The target is a MerR family DNA-binding transcriptional regulator from Cytophagales.

Target sequence: MVKEDNDIEKKYYSIGEVAQIFDVAPSLIRFWESHFEVIKPRKTKNGTRQYTKEDIDNLNTIYFLVKKKGYTLQGAKEVLQKKQQIADNTVQIINTLEKVKAFLEELKSKLK

Starting nanobody (VHH) binder, numbered sequentially: QVQLQESGGGLVQAGGSLRLSCAASERISSSYSMGWFRQGPGKEREFAAAISWLVGMTYYADSVKGRFTISRDNDKNTVYLQMNSLKPDDTAVYYCAALNSSDAKAARRPSKYNYWGQGTQVTVSS

Predicted structure:
């Protein structure tokens, strides 16, 4: 199951491998790539696409919205944009709360 | 070498719910899929549900879709099968299994899996 200590996460996936994950034709993966800017595979000198885990995560979201929930391409694009905004806001909120916590702990230590 | 341990089986009335767990003895690599298969009396082992560790993509047999939910907890190296609206036909030994692949078609095929748990009995009474 888990490979030994050299179980290095695969960094890049071919279009064929990505298509296998979603059980779709590679042409659909290329189609989504052309319509969604968040899908940014590298291309080798030979033109072979290299998808990262981040690309696959975004493709998974697109797959779910379009294939499972029936969203249009534009609808899925809007959802991805809002999801990114929510994630950014959450990180900002957590960072702010950590700073407030640190300040309060410092103030408490000075009141001894 | 890798050990899979199912738990959570038992006797339940039709319409009831059970939650199965499968703990792995080692960390599950992102390249793996984890699956639940079942074998009813006099039947062959059949696919129920699977989850890809890479992105959490889930797959279900038509017979359980909408009633069963597979999920994971990466920190505990554990996969779960929430079984709702259980029917007598769901009576089976349920097996947890692991496959070093993210291929959706391979994840549905018991012959592709290399590691298997011992199984847990689920019995649904009418």
């Amino acid at each position: 199951m888990v490979k030994e200590d050299n179980d290095i996460e695969k960094k890049y996936y071919s279009i064929g491998e990505v298509a296998q994950i979603f059980d779709v034709a590679p042409s659909l993966i290329r189609f989504w790539e052309s319509h969604f800017e968040v899908i940014k595979p590298r291309k080798t000198k030979n033109g072979t696409r290299q998808y990262t885990k981040e690309d696959i995560d975004n493709l998974n979201t697109i797959y779910f919205l379009v294939k499972k929930k029936g969203y249009t391409l534009q609808g899925a694009k809007e959802v991805l944009q809002k999801k990114q905004q929510i994630a950014d806001n959450t990180v900002q909120i957590i960072n702010t709360l950590e700073k407030v916590k640190a300040f309060l702990e410092e103030l408490k230590s000075k009141l001894k | 070498q890798v050990q899979l341990q199912e738990s959570g089986g038992g006797l339940v009335q039709a319409g009831g719910s059970l939650r199965l767990s499968c703990a792995a003895s080692e960390r599950i690599s992102s390249s793996y899929s984890m699956g639940w298969f079942r074998q009813g009396p006099g039947k062959e082992r059949e696919f129920a549900a699977a989850i890809s560790w890479l992105v959490g993509m889930t797959y279900y047999a038509d017979s359980v879709k909408g009633r069963f939910t597979i999920s994971r907890d990466n920190d505990k190296n554990t996969v779960y099968l929430q079984m709702n609206s259980l029917k007598p036909d769901d009576t089976a030994v349920y097996y947890c299994a692991a496959l070093n692949s993210s291929d959706a078609k391979a994840a549905r095929r018991p012959s592709k899996y290399n590691y298997w748990g011992q199984g847990t009995q689920v019995t649904v009474s009418s």

All structures and binding outcomes here are computed predictions, untested by experiment.

## Candidate 1

Problem: Assess whether the M57E/D103I variant is likely to gain or lose affinity relative to the starting design.

Solution: It is likely to lose a great deal. In the starting binder, M57 rests against target F22 and Y63, and D103 against target Q20. The variant has no reliable binding pose. A charge may suit that aromatic patch poorly, or isoleucine the polar Q20. The start remains the running best.

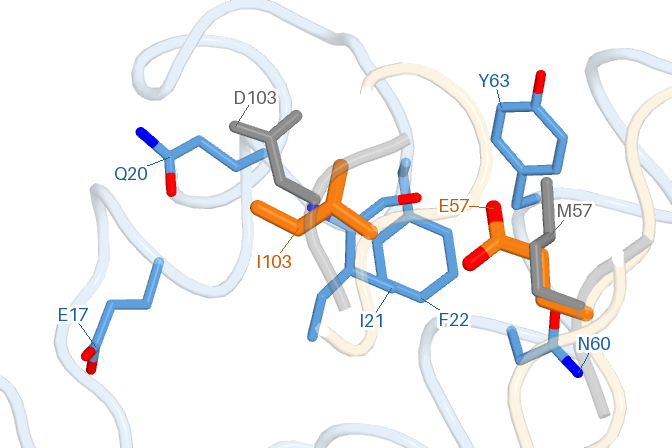
M57E and D103I are overlaid on the starting pose near target Q20, F22 and Y63, with old side chains gray, new ones orange and target residues blue. Dashes in these pictures mark polar contacts in a single prediction; the description keeps to bonds found in a majority of the models.

## Candidate 2

Problem: Do Y32T and D103E reduce the binder's predicted affinity?

Solution: No, predicted affinity seems steady. The smaller T32 only grazes target M1, which Y32 lay against, while E103 keeps both the negative charge and the contact with target Q20. Binder Y59 loses its hydrogen bond to the target's I21 backbone, suggesting that this bond is dispensable. Neither mutation is kept.

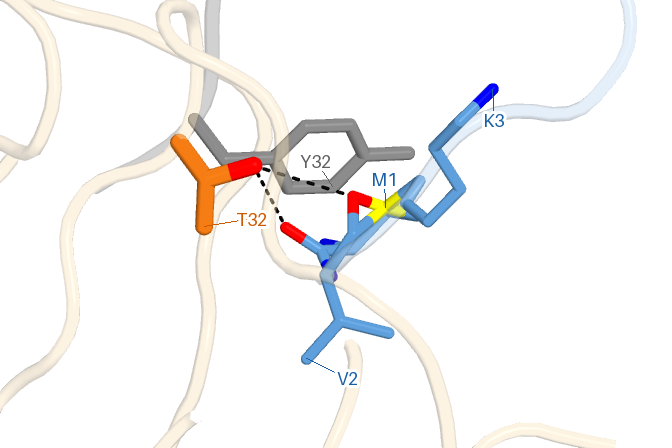
Y32T is shown beside target M1, V2 and K3.

## Candidate 3

Problem: How does the S29H/A104W variant stack up against the running best on predicted binding?

Solution: Far behind it, so both mutations are dropped. Binder S29 has no stable partner, but A104 forms a backbone-to-backbone hydrogen bond with target Q20. The variant cannot be placed with confidence. Tryptophan may be too bulky where the chains approach so closely, though S29H could contribute.

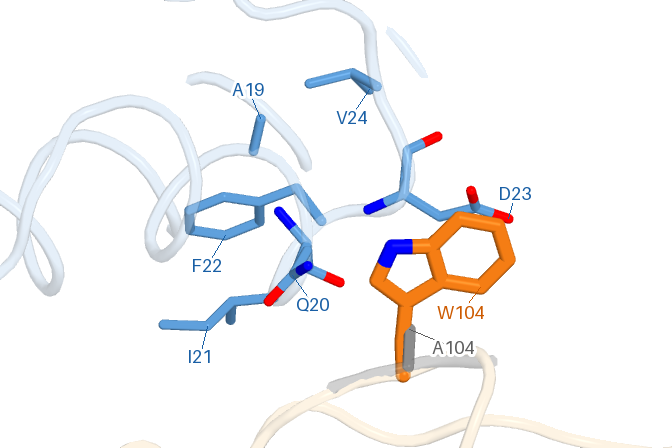
A104W is overlaid on the starting pose near target Q20, I21 and D23.

## Candidate 4

Problem: Assess whether the Y59N/D103I variant is likely to gain or lose affinity.

Solution: A large loss is likely, and the running best stands. Binder Y59 bonds to the target's I21 backbone and D103 touches target Q20, but no dependable pose emerges after mutation. This second failure involving D103I casts suspicion on a branched hydrophobic residue there without isolating its effect.

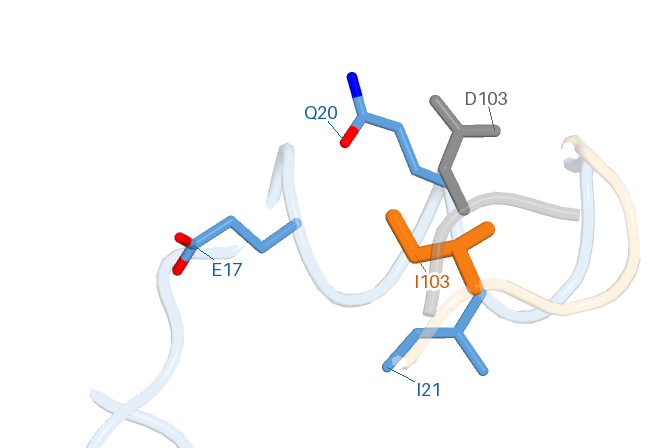
D103I is overlaid on the starting pose near target E17, Q20 and I21.

## Candidate 5

Problem: Do L54Y and A104T reduce the binder's predicted affinity?

Solution: Yes, predicted affinity falls sharply, and neither is kept. Binder L54 nestles among target Y13, K53 and I56, while A104 bonds to the backbone of target Q20. The variant's placement is uncertain. Both mutations add bulk, so crowding at either site is plausible.

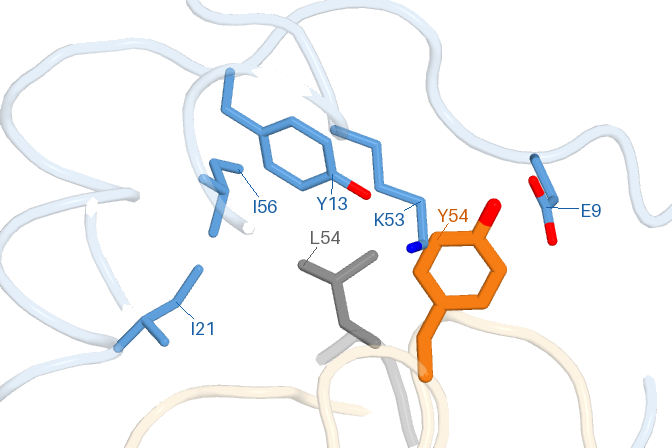
L54Y is overlaid on the starting pose among target Y13, K53 and I56.

## Candidate 6

Problem: How does the V55T/S102T variant compare with the running best on predicted binding?

Solution: Ahead of it, and both mutations carry forward. Binder V55 touched target I56, D57 and N60, whereas T55 concentrates on N60 and keeps the backbone hydrogen bond to it. T102 meets target I21 as serine did. Binder L54 now also reaches I21, while Y59 loses its bond there. Threonine resembles valine in shape but carries a hydroxyl, which may suit the polar N60, although either mutation could be responsible.

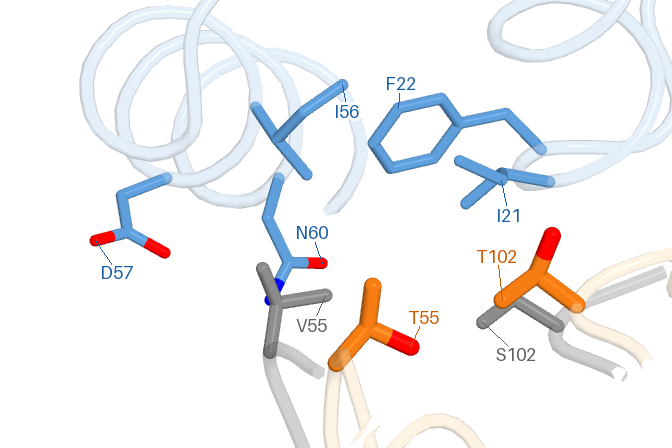
V55T and S102T are shown with target I21, I56, D57 and N60.

## Candidate 7

Problem: Assess whether the S29F/L54K variant is likely to gain or lose affinity.

Solution: It is likely to lose heavily and is set aside. Binder S29 only brushes target N6, whereas L54 sits against target Y13, I21 and K53. The variant finds no convincing pose. Lysine would bring a positive charge into a largely hydrophobic site beside K53, a plausible cause that cannot be separated from S29F.

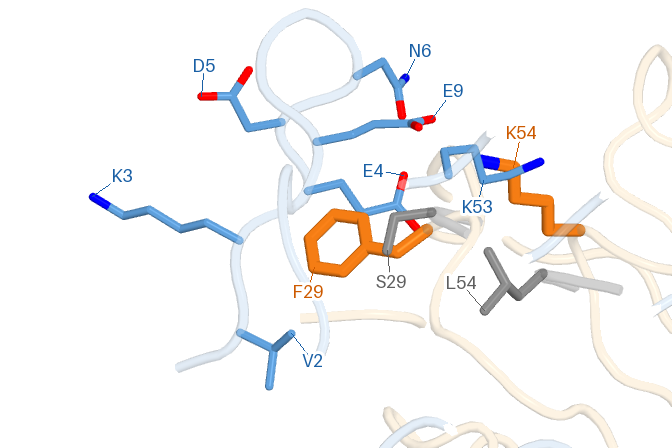
S29F and L54K are overlaid on the earlier pose near target N6, E9 and K53.

## Candidate 8

Problem: Do R27N and I28R reduce the binder's predicted affinity?

Solution: Yes, the predicted drop is large, and both are discarded. Binder R27 only skims target N6 and I28 has no lasting contact, yet the variant lacks a reliable pose. These sparse contacts do not explain the loss.

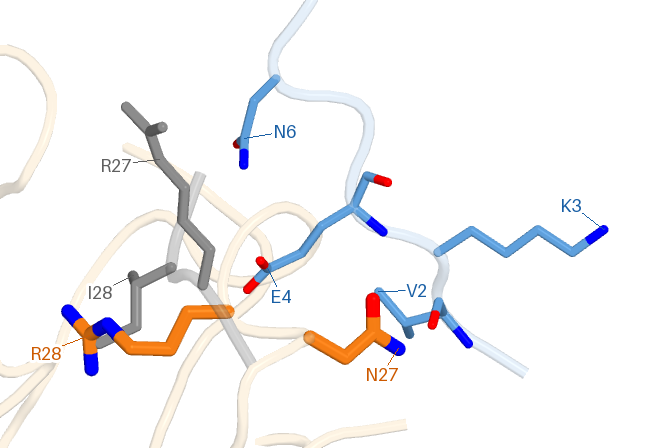
R27N and I28R are overlaid on the earlier pose near target K3, E4 and N6.

## Candidate 9

Problem: How does the R27D/Y59F/K105N variant stack up against the running best on predicted binding?

Solution: Far behind it, so nothing carries forward. Binder R27 and Y59 make only glancing contact with target N6 and I21 respectively, but K105 forms a salt bridge with target D23. The variant has no trustworthy pose. Neutral asparagine cannot preserve that charge pairing, which may matter, though the other mutations remain suspects.

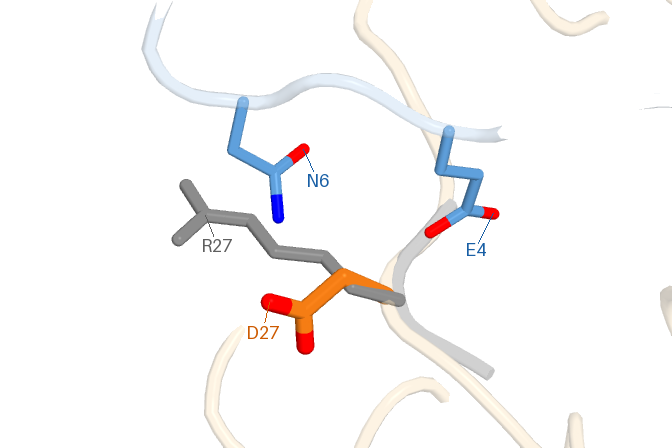
R27D is overlaid on the earlier pose near target E4 and N6.

## Candidate 10

Problem: Assess whether the T55S/A104H variant is likely to gain or lose affinity.

Solution: A steep loss is likely, and the running best stays. Binder T55 and A104 make backbone hydrogen bonds with target N60 and Q20 respectively, and the variant cannot be reliably positioned. Histidine is the third larger residue at 104 to accompany such a result, suggesting limited room, although each came with another mutation.

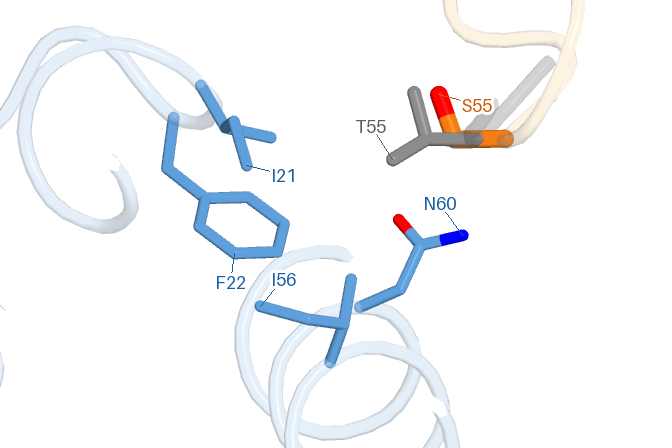
T55S is overlaid on the earlier pose near target F22, I56 and N60.

## Candidate 11

Problem: Do W53L and T55I reduce the binder's predicted affinity?

Solution: Yes, predicted affinity decreases, and neither is retained. Binder position 53 has no stable contact before or after. I55 touches target F22, I56 and N60 but lacks the backbone bond to N60, and binder L54 loses target I21. Those losses may outweigh a gained hydrogen bond from binder S30 to target E9 and a contact between binder Y115 and target M1.

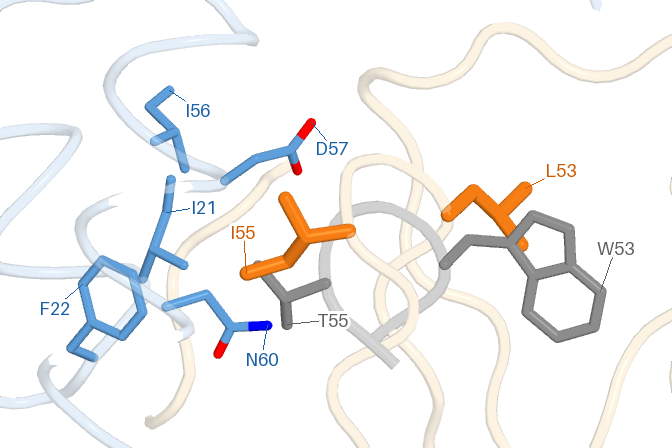
T55I and W53L are shown with target F22, I56 and N60.

## Candidate 12

Problem: How does the T55V/K105R variant fare against the running best on predicted binding?

Solution: Behind it, so both mutations are dropped. R105 preserves the salt bridge with target D23. V55 keeps the backbone bond to target N60 and regains I56 and D57, but binder L54 again loses target I21. Target E9 gains a salt bridge with binder R27 and hydrogen bonds with S30, apparently too little to compensate.

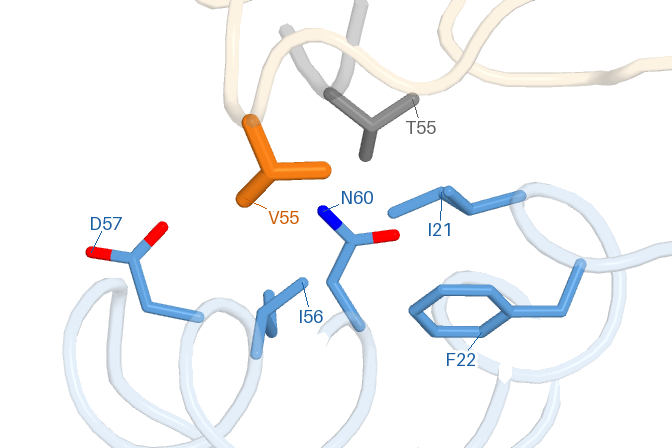
T55V is shown with target I21, I56, D57 and N60.

## Candidate 13

Problem: Assess whether the E26H/T102S/P110V variant is likely to gain or lose affinity.

Solution: It is likely to gain affinity and becomes the running best. Binder positions 26 and 110 have no persistent target contact in either form, and the restored S102 still meets target I21. Binder S30 gains a hydrogen bond to target E9, perhaps through a loop adjustment, but no single mutation can be credited. Threonine at 102 appears unnecessary.

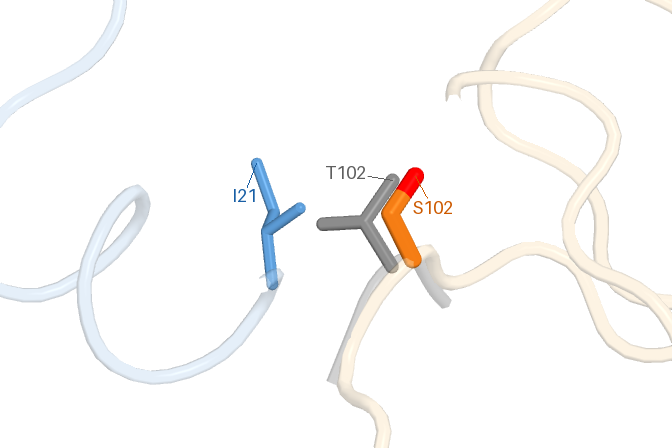
T102S is shown beside target I21.

## Candidate 14

Problem: Do R27E, L54W and M57R reduce the binder's predicted affinity?

Solution: Yes, a severe decrease is predicted, and all three are rejected. Binder R27 has no regular partner, but L54 contacts target Y13, I21, K53 and I56, and M57 lies against target F22 and Y63. No credible pose remains. Tryptophan may overfill the first site, and arginine may be too polar for the second.

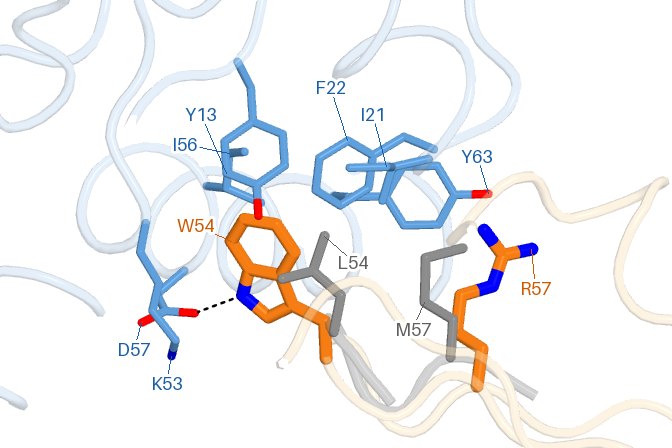
L54W and M57R are shown with target Y13, F22, I56 and Y63.

## Candidate 15

Problem: How does the L54Q/M57I variant stack up against the running best on predicted binding?

Solution: Far behind it, leaving the running best unchanged. The mutations alter the same two hydrophobic contacts, and the pose is again unresolved. Glutamine would put a polar amide beside target I21 and I56, while branched isoleucine may lack methionine's flexible reach toward target F22 and Y63. Either could account for the result.

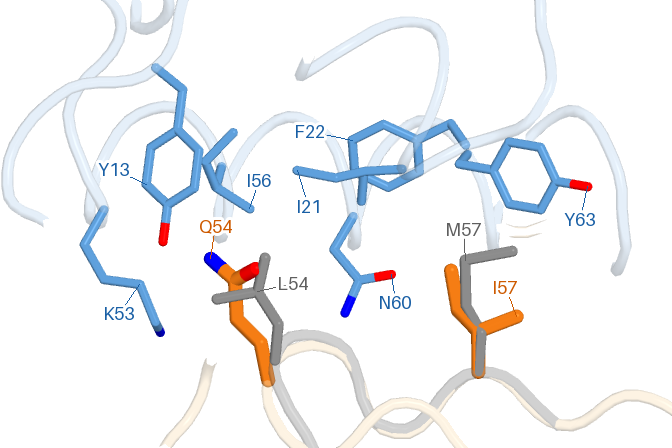
L54Q and M57I are overlaid on the earlier pose near target I21, F22, I56 and Y63.

## Candidate 16

Problem: Assess whether the T55V/S111D variant is likely to gain or lose affinity.

Solution: A large loss is likely, and the variant is not adopted. V55 retains the backbone bond to target N60 but trades target F22 for I56 and D57. Binder L54 once more loses target I21. Position 111 has no settled contact either way, so the visible changes point toward valine, though they hardly explain the size of the drop.

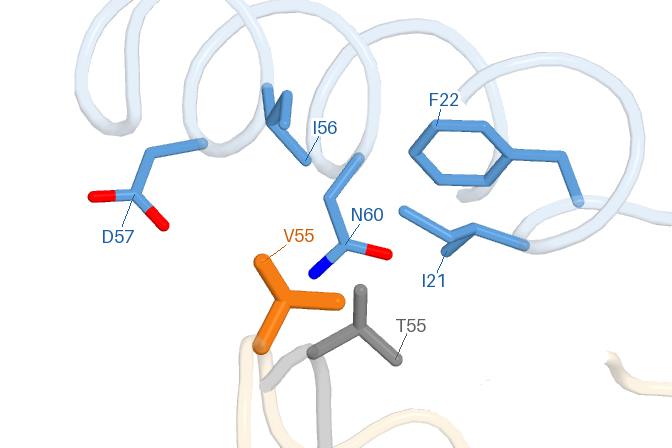
T55V is shown with target F22, I56, D57 and N60.

## Candidate 17

Problem: Do S29V and S111D reduce the binder's predicted affinity?

Solution: No, predicted affinity increases, and both are kept. Binder S29 only grazed target E9, whereas V29 lies against D7 and E9, probably meeting the carbon portions of these acidic residues. D111 still has no stable partner. Since S111D appears in both this gain and the preceding loss, its companion mutations probably make the difference.

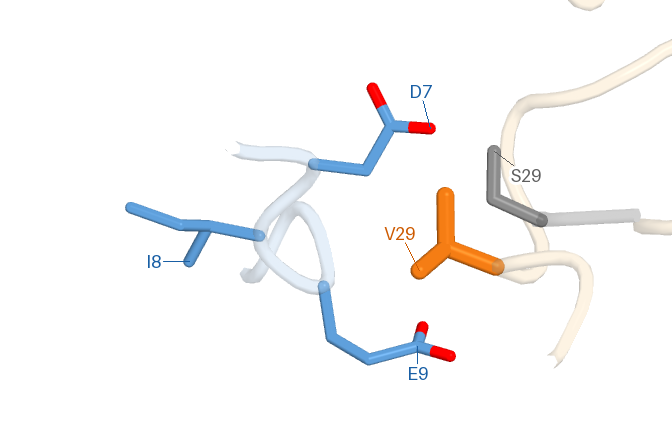
S29V is shown beside target D7, I8 and E9.

## The resulting design

Candidate 17 is the best overall, with predicted binding far ahead of the start and a confidently modelled interface. It carries E26H, S29V, V55T, P110V and S111D.

Final sequence: QVQLQESGGGLVQAGGSLRLSCAASHRIVSSYSMGWFRQGPGKEREFAAAISWLTGMTYYADSVKGRFTISRDNDKNTVYLQMNSLKPDDTAVYYCAALNSSDAKAARRVDKYNYWGQGTQVTVSS

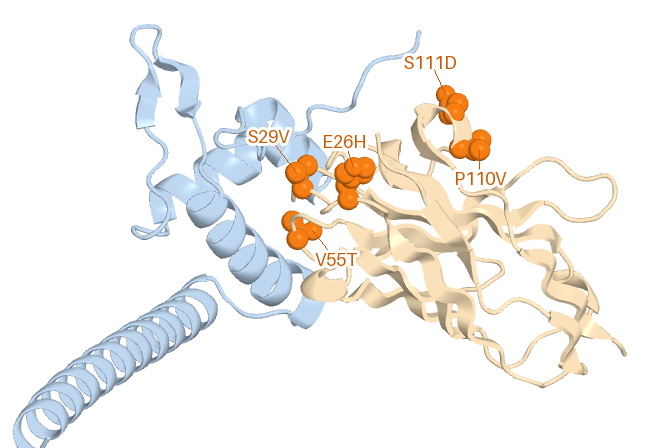
The whole final complex shows the target in pale blue and the binder in pale orange, with side chains that differ from the start as orange spheres.

## What this target wants

In the binder's CDR2, the predictions favor a medium-sized hydrophobic L54 against target Y13, I21, K53 and I56, and a flexible, uncharged M57 against target F22 and Y63. Between them, they favor T55, which touches target F22 and makes a backbone hydrogen bond to N60. Variants with valine or isoleucine there lack the contact between binder L54 and target I21.

In CDR3, they favor serine or threonine at 102 beside target I21, an acidic residue at 103 beside target Q20, a small A104 at the backbone bond to Q20, and a positive charge at 105 facing target D23. In CDR1, V29, S30 and Y32 engage target D7 and E9 through packing and hydrogen bonds. Any individual benefit from binder H26, V110 or D111 is unproven.

The predictions argue against aromatic or polar replacements at binder position 54, charge or branching at 57, isoleucine at 103, larger residues at 104 and loss of the charge at 105. Every variant replacing binder R27 also fares badly, despite its few contacts. These cautions are inferences, because every candidate combines mutations.